# Antibody Fv designs against a Nostocales phage tail assembly protein

Target, a phage tail assembly protein from Nostocales: MSYREFSFILPKGLIDSNDEIHRYGKMRSTTGKDEIIIQQDVQVQKFAEYGVLVTLSRVITELGHLSQITPKLLEQLFLVDLVYLQELYDQINQPITGGWLSEGEC

Starting Fv, with VH and VL each numbered sequentially: VH: EVQLVQSGAEVKKPGSSVKVSCKASGYTNGLYILSWVRQAPGQGLEWMGEIFLKFGAPYYAQKFQGRVTITADESTSTAYMELSSLRSEDTAVYYCARDMEYDPLTGDYWGQGTLVTVSS VL: NFMLTQPHSVSESPGKTVTISCTRSSGSIGSYDVQWYQQRPGSAPTTVIYRDDERPSGVPDRFSGSIDSSSNSASLTISGLKTEDEADYYCQSFEEKDYDHVFGGGTKLTVL

A model of the two together, with the target as the first chain:
């Protein structure tokens, strides 16, 4: 089974230790396994806000040429990029409902 | 239904500037990139730059850096492309384009194009 | 920057199959998604293929896209050619290093 991946470009981009800017990436849909792992994460249980970074680190499958995408790496995101990724995640993973599909109707 | 409606044709003199508008109508989620692409007569397509309508974060092709300014007004769902220091080789049809529904990077919807003629 | 090279023109008879190539000059064709656009005379372009091989809603399944890593190229294949397919076709891909959306030079398809 192949997950559909959604390409994205970050508004500002993640700057690595070599001052290279990584804007292009791909995100997949979340799975039940992701939800279980996130709920059981010790840092998430202590700081609920960290759940965003753990979630994104699991579903972002590509970000520039970065070899590993970890919650610690994502702490370096500009806020606008984090907000963008959260909104993209929500759009990709929304349940199929009349509300969502009706946004393109008159 | 998504439509991109651009401002009308313009005739400009060398050295002046032009500002083309692109209004998105219909539903938009606000996460899409709006791109500007031009096409000189009898030539191919050339990307000029882009902007996130919601975030106002423009990015420019290196060829146009310093001459192009792309802005957006989220409240009216309108983007603007301004090209300065016009030359005769800037005569082209200027298109705006936006992402496909559910894939923010494809440029699926295109405006009708705006002819800009630069002549002495 | 890299270049995307397309043949200047191709022609084929109605009902036949045509393939339009798009060769990337440097870097791997597989690194970034390839889009294909159709432009009829006097009209704005429309998307016929995105993400290498996906069709937007409303595009007939006789349009297909593919990637060939060995020749570093993408291809648009149109089977069952119709006269309405006569148009210019452009491939497009992304360059992260110089941040550019690069178009191929375009291919004029004539249906005889």
């Amino acid at each position: 089974m192949s997950y559909r991946e959604f390409s994205f470009i970050l508004p500002k981009g993640l700057i690595d230790s070599n001052d290279e800017i990584h804007r292009y990436g791909k995100m997949r849909s979340t799975t039940g396994k992701d939800e279980i792992i996130i709920q059981q994460d010790v840092q998430v249980q202590k700081f609920a806000e960290y759940g965003v970074l753990v979630t994104l680190s699991r579903v972002i499958t590509e970000l520039g040429h970065l070899s590993q995408i970890t919650p610690k790496l994502l702490e370096q995101l500009f806020l606008v990029d984090l907000v963008y990724l959260q909104e993209l995640y929500d759009q990709i993973n929304q349940p199929i409902t009349g509300g969502w599909l009706s946004e393109g109707e008159c | 239904e998504v439509q991109l409606v651009q401002s009308g044709a313009e005739v400009k003199k060398p050295g002046s500037s032009v500002k083309v508008s692109c209004k998105a109508s219909g539903y938009t989620n606000g996460l899409y990139i709006l791109s500007w692409v031009r096409q000189a007569p009898g030539q191919g397509l050339e990307w000029m730059g882009e902007i996130f309508l919601k975030f106002g974060a423009p990015y420019y092709a290196q060829k146009f850096q310093g001459r192009v300014t792309i802005t957006a007004d989220e409240s009216t769902s309108t983007a603007y492309m301004e090209l300065s220091s016009l030359r005769s080789e800037d005569t082209a049809v200027y298109y705006c384009a936006r992402d496909m529904e559910y894939d923010p990077l494809t440029g699926d919807y295109w405006g009708q194009g705006t002819l800009v003629t630069v002549s002495s | 920057n890299f270049m995307l090279t397309q043949p200047h023109s191709v022609s084929e008879s109605p009902g036949k199959t045509v393939t339009i190539s798009c060769t990337r000059s440097s870097g791997s064709i597989g690194s970034y998604d390839v889009q294909w656009y159709q432009q009829r005379p006097g009209s704005a372009p429309t998307t016929v293929i995105y993400r290498d091989d996906e069709r937007p809603s409303g595009v007939p399944d006789r349009f297909s896209g593919s990637i060939d890593s060995s020749s570093n190229s993408a291809s648009l294949t149109i089977s069952g050619l119709k006269t309405e397919d006569e148009a210019d076709y452009y491939c497009q891909s992304f360059e992260e290093k110089d941040y550019d959306h690069v178009f191929g030079g375009g291919t004029k398809l004539t249906v005889l």

All structures and binding effects described here were computed, and none was measured in an experiment.

## The VL loops and the first VH loop

The first design changed VL serine 31 to glycine, aspartate 33 to asparagine and arginine 51 to lysine. Modeling suggested that the binder lost much of its affinity. In the parent, VL Ser31 had grazed the target, VL Asp33 had hydrogen-bonded to target Ser7 and paired with target Lys26, and VL Arg51 had bonded to the backbone of target Glu5. The variant could not be placed reliably. Removing the aspartate's charge was one plausible cause.

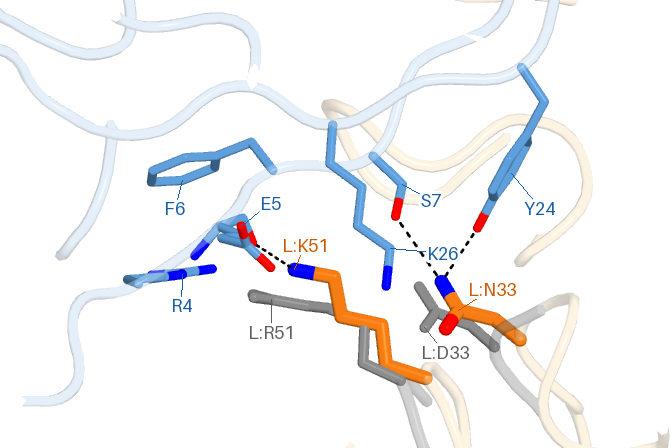
VL arginine 51 to lysine and aspartate 33 to asparagine, with old side chains gray, new ones orange, and target residues including Glu5, Ser7 and Lys26 blue. Dashes in these pictures mark polar contacts in a single prediction; the text goes by what most predictions agree on, which may be fewer bonds.

Following replacement of VH leucine 31 to threonine, predicted binding was reduced. Leucine had rested against target Tyr84, Glu87 and Leu88, on a helix. No dependable pose emerged, but the shorter, more polar threonine probably covered that surface less well.

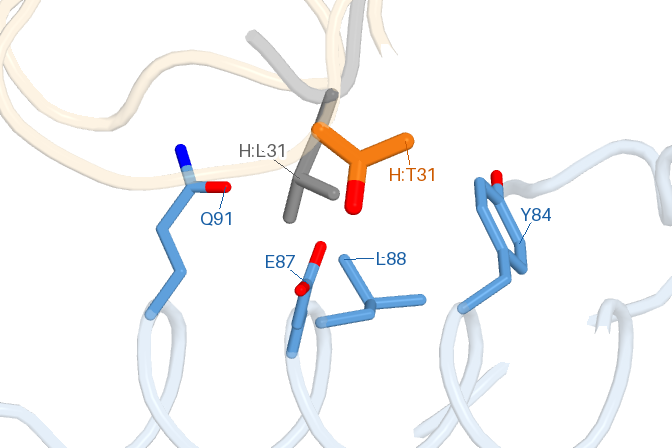
VH leucine 31 to threonine, beside target Tyr84, Glu87 and Leu88.

## The VH loops around target Ile9 and Pro11

In this model, VH alanine 57 to valine appeared to leave the binder no better or worse at binding. Alanine had only brushed target Pro11, whereas valine packed against it. The added contact brought no clear benefit, and the starting Fv remained the parent.

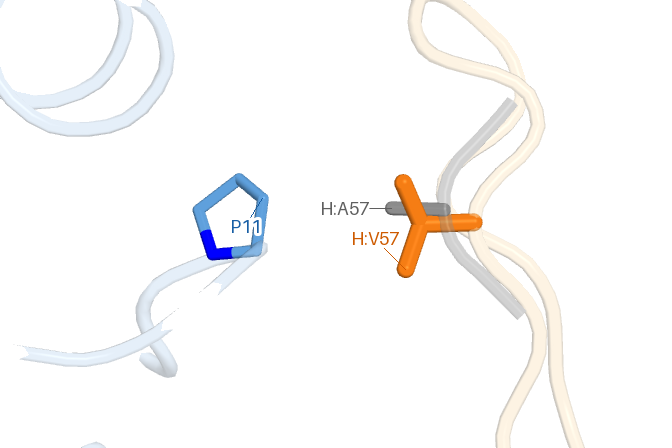
VH alanine 57 to valine, beside target Pro11.

For predicted binding, changing VH tyrosine 27 to lysine, tyrosine 59 to tryptophan and leucine 105 to lysine was strongly detrimental. Of these, only Tyr59 had held a steady contact, against target Arg23. With the new pose uncertain, the tryptophan's bulk and the added positive charge both remained possible causes.

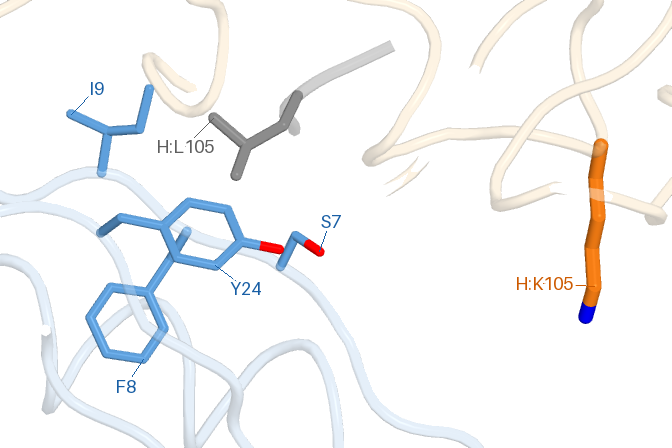
VH leucine 105 to lysine, overlaid on the parent's pose near target Ser7, Phe8, Ile9 and Tyr24.

When VH leucine 31 to tyrosine, aspartate 103 to arginine and proline 104 to valine were introduced, the modeled complex was far weaker. VH Leu31 and Pro104 had both leaned on target Leu88, while VH Asp103 had no regular partner. Packing on the helix may have been disrupted, though there was no trustworthy pose to confirm it.

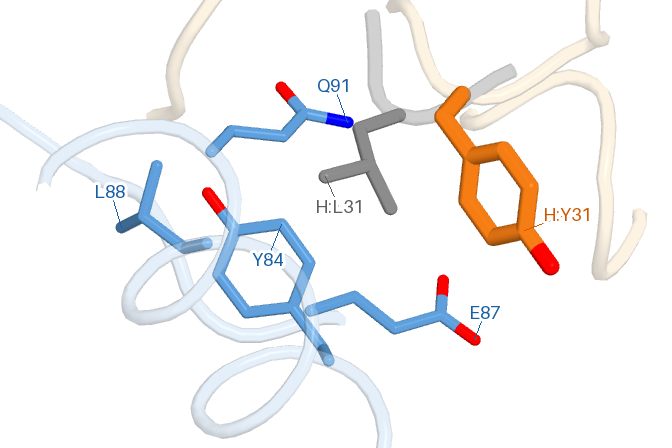
VH leucine 31 to tyrosine, overlaid on the parent's pose near target Tyr84, Glu87 and Leu88.

Modeling suggested that, upon changing VH phenylalanine 52 to tyrosine, the binder lost a great deal of affinity. Phenylalanine had nestled among target Ile9, Leu10, Pro11 and Tyr84, and the variant found no convincing placement. Tyrosine adds only a hydroxyl, so this site probably lacked either room or a hydrogen-bond partner at the ring's tip.

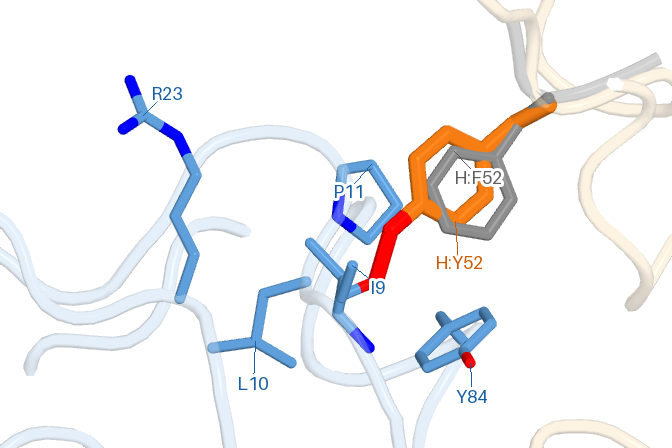
VH phenylalanine 52 to tyrosine, among target Ile9, Leu10, Pro11 and Tyr84.

Following the replacements VH phenylalanine 52 to histidine, methionine 100 to glutamate and tyrosine 102 to phenylalanine, predicted binding was enhanced. The smaller ring of VH His52 kept most of the packing and hydrogen-bonded to the backbone of target Ile9. VH Phe102 settled against target Ser7, Phe8, Ile9 and Tyr24, whereas tyrosine had made no lasting contact. VH position 100 stayed unengaged.

Elsewhere, VL Glu54 gained a salt bridge to target Arg4, and VL Asp33 lost its bridge to target Lys26. Either new ring could have driven the improvement, but neither was tested alone. This design became the parent.

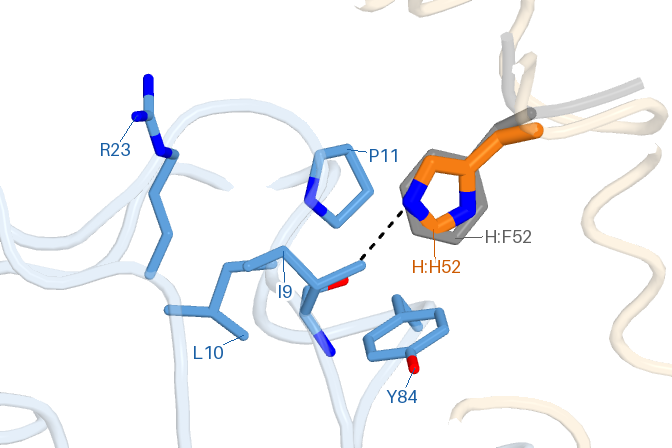
VH phenylalanine 52 to histidine, among target Ile9, Leu10, Pro11 and Tyr84.

## The charged contacts and target Tyr24

In this model, VH histidine 52 to lysine, with VL glutamate 54 to glutamine and glutamate 96 to tryptophan, appeared to leave the binder much worse at binding. The replacements removed the ring beside target Ile9, the charge paired with target Arg4, and a glutamate bonded to the backbone of target Arg23 and Tyr24. The resulting pose was too uncertain to show which loss mattered.

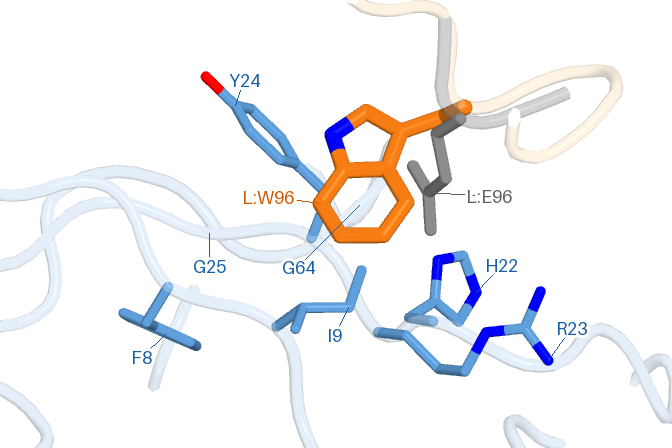
VL glutamate 96 to tryptophan, overlaid on the parent's pose near target Arg23 and Tyr24.

Changing VH lysine 54 to glycine, tyrosine 59 to arginine and phenylalanine 102 to leucine was highly detrimental to computed binding. VH Lys54 had formed a salt bridge with target Glu87, VH Tyr59 had lain against target Arg23, and VH Phe102 had covered the target strand around Ile9. No reliable complex emerged. The lost bridge, arginine facing arginine, and reduced aromatic packing could each have contributed.

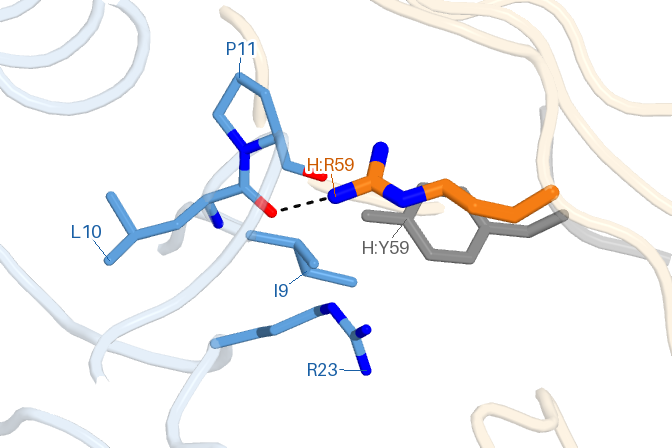
VH tyrosine 59 to arginine, near target Leu10, Pro11 and Arg23.

When VH aspartate 103 to threonine, VH aspartate 108 to glutamine and VL glutamate 96 to lysine were introduced, the predicted complex was tighter. Neither VH position touched the target steadily, before or after. VL Lys96 gave up the glutamate's backbone hydrogen bonds, stayed against target Tyr24 and formed a salt bridge with target Glu62.

The pose also shifted, taking VH Phe102 from target Ser7 and Phe8 onto target Phe6, Leu88 and Gln91. The new charge pair may have helped, although its effect could not be separated from the rest. All three replacements passed into the new parent.

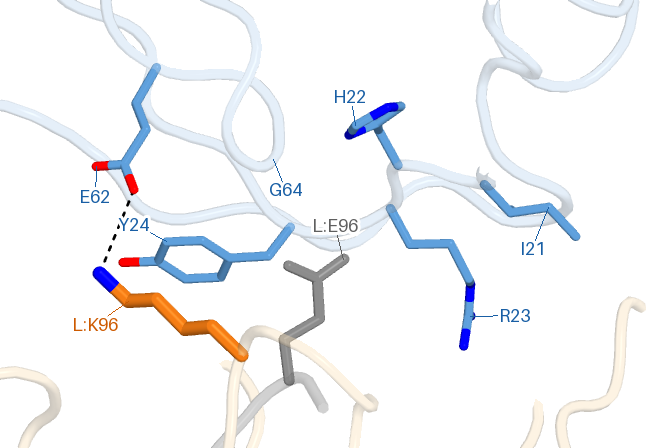
VL glutamate 96 to lysine, near target Arg23, Tyr24 and Glu62.

## The target helix and the third VL loop

Modeling suggested that the binder lost affinity upon changing VH phenylalanine 55 to isoleucine, VH proline 104 to valine and VL tyrosine 99 to valine. VH Phe55 had spanned target Pro11, Val80, Val83 and Tyr84; in a shifted pose, isoleucine reached only Tyr84. Both valines kept their predecessors' partners, which pointed to the reduced hydrophobic coverage at VH position 55 as the likeliest cause.

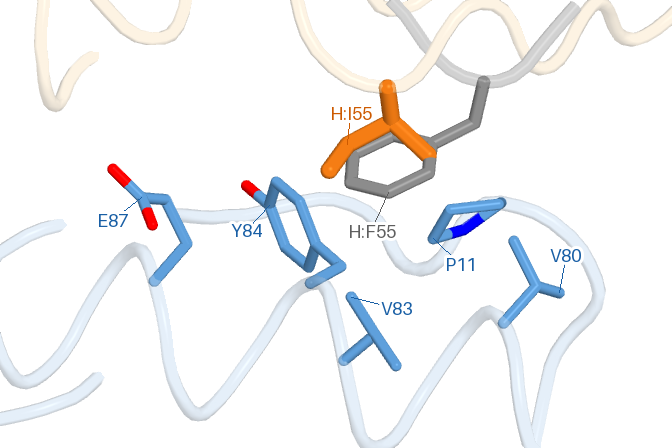
VH phenylalanine 55 to isoleucine, near target Pro11, Val80, Val83 and Tyr84.

Following VH leucine 31 to serine, VH tyrosine 59 to phenylalanine and VL tyrosine 99 to arginine, predicted binding was sharply reduced. The binder moved, and VH Ser31 lost the leucine's hold on the helix. VL Arg99 touched target Ile21 in place of Ile9 and Arg23, perhaps repelled by the latter. VH Phe59 still met target Arg23, making it the less likely culprit.

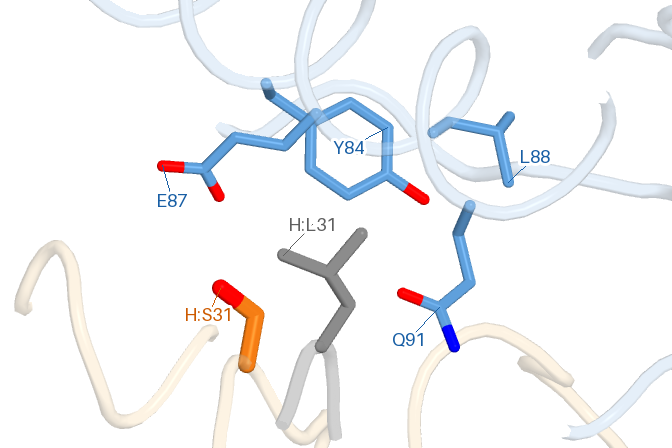
VH leucine 31 to serine, near target Tyr84, Glu87, Leu88 and Gln91.

In this model, VH lysine 54 to arginine, with VL phenylalanine 94 to aspartate and tyrosine 99 to glutamine, appeared to make binding far worse. VH Arg54 preserved the bridge to target Glu87. However, VL Asp94 lost the phenylalanine's contact with target Tyr24, VL Tyr32 also left that residue, and VL Gln99 retained target Arg23 but not Ile9. Lost aromatic packing seemed the best explanation.

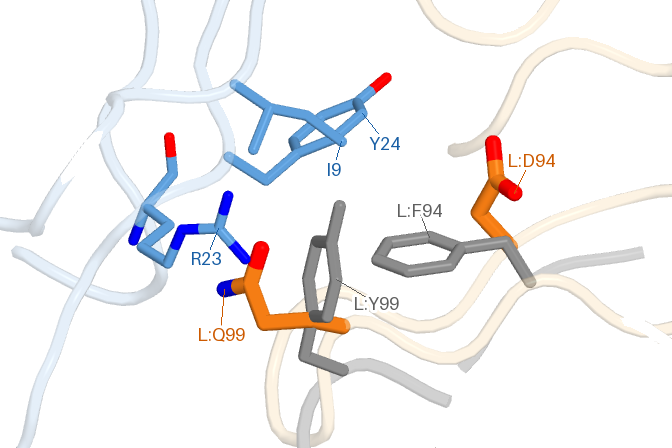
VL tyrosine 99 to glutamine and phenylalanine 94 to aspartate, near target Ile9, Arg23 and Tyr24.

For modeled binding, the combination of VH leucine 31 to phenylalanine, VH lysine 54 to asparagine and VL tyrosine 99 to aspartate was detrimental. In a rearranged complex, VH Phe31 took over the patch that VH Phe55 had covered. VH Asn54 lost the bridge to target Glu87, and VL Asp99 only skimmed the target. The new packing apparently did not offset these losses.

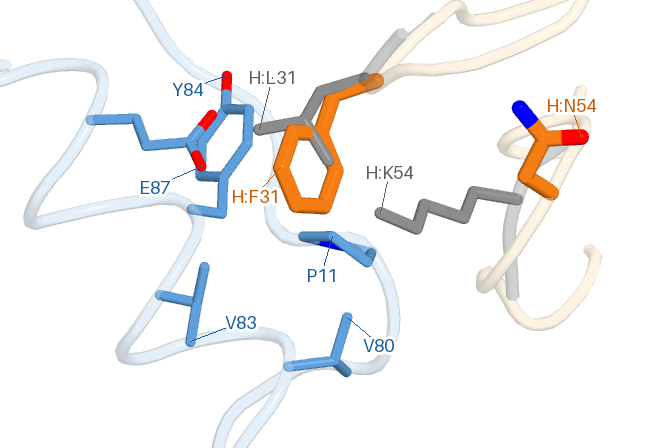
VH leucine 31 to phenylalanine and lysine 54 to asparagine, with the parent overlaid on the new pose, near target Pro11, Val83, Tyr84 and Glu87.

## The surfaces at target Phe6, Tyr24 and Pro11

When VH phenylalanine 102 to tryptophan, VL tyrosine 32 to tryptophan and VL lysine 96 to tryptophan were introduced, the computed complex was much weaker. VH Phe102 had fitted against target Phe6, Leu88, Gln91 and Ile92, and both VL residues had touched target Tyr24. The variant's position was unresolved. Crowding by the larger rings and loss of the bridge to target Glu62 were both plausible causes.

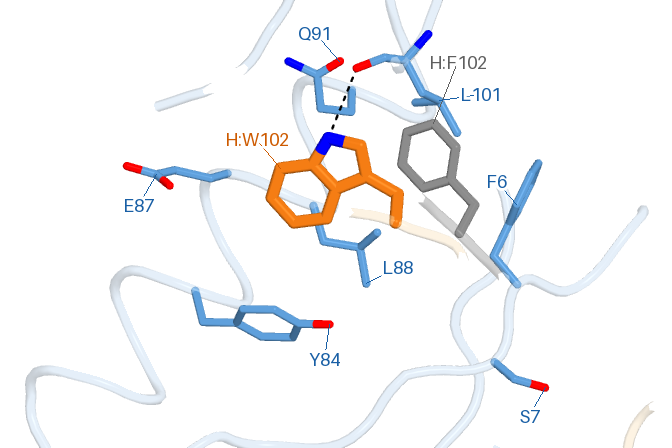
VH phenylalanine 102 to tryptophan, near target Phe6, Leu88 and Gln91.

Modeling suggested that, upon changing VH alanine 57 to valine in the current parent, the binder gained affinity. Both residues packed against target Pro11, so the contacts alone did not explain the gain. Since this replacement had been neutral in the starting Fv, the intervening changes may have positioned the larger side chain more favorably. Valine was kept.

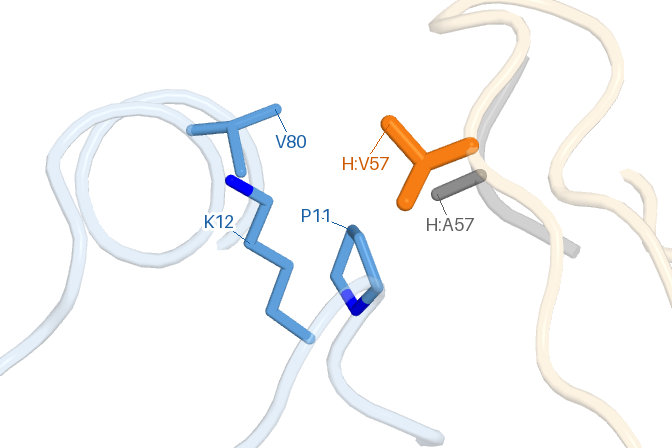
VH alanine 57 to valine, near target Pro11, Lys12 and Val80.

## The interface as a whole

The best design overall was: VH: EVQLVQSGAEVKKPGSSVKVSCKASGYTNGLYILSWVRQAPGQGLEWMGEIHLKFGVPYYAQKFQGRVTITADESTSTAYMELSSLRSEDTAVYYCARDEEFTPLTGQYWGQGTLVTVSS VL: NFMLTQPHSVSESPGKTVTISCTRSSGSIGSYDVQWYQQRPGSAPTTVIYRDDERPSGVPDRFSGSIDSSSNSASLTISGLKTEDEADYYCQSFEKKDYDHVFGGGTKLTVL

It carried VH His52, Val57, Glu100, Phe102, Thr103 and Gln108, together with VL Lys96. Its predicted binding was far better than that of the starting Fv, although its interface was modeled with only moderate confidence.

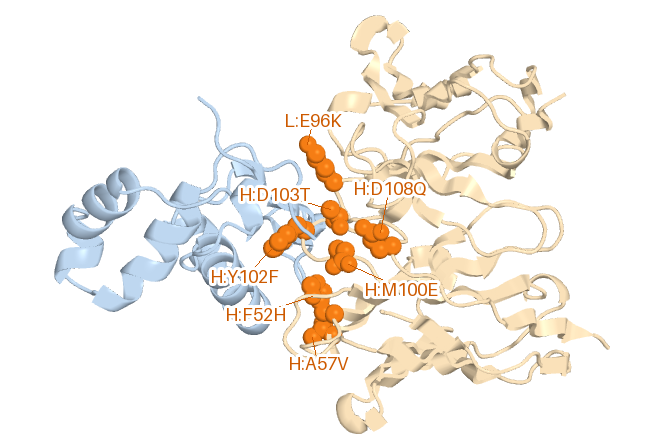
The final complex, with the target pale blue, the binder pale orange and side chains that differ from the start as orange spheres.

The predictions favored hydrophobic coverage of the target helix, with leucine at VH 31 and phenylalanine at VH 55 and 102. Around target Ile9 and Pro11, they favored a compact ring at VH 52, where histidine could also bond to the backbone, and, in the later parent, valine at VH 57. Aromatic residues at VH 59 and VL 32, 94 and 99 suited the surface around target Arg23 and Tyr24, while lysines at VH 54 and VL 96 complemented target Glu87 and Glu62.

The clearest replacements to avoid were tyrosine at VH 52 and threonine at VH 31, each tested alone. Less directly, the combined replacements argued against trading the VL aromatics for polar residues, shrinking VH Phe55, removing the charge at VH 54, or placing tryptophan at the contact positions tried.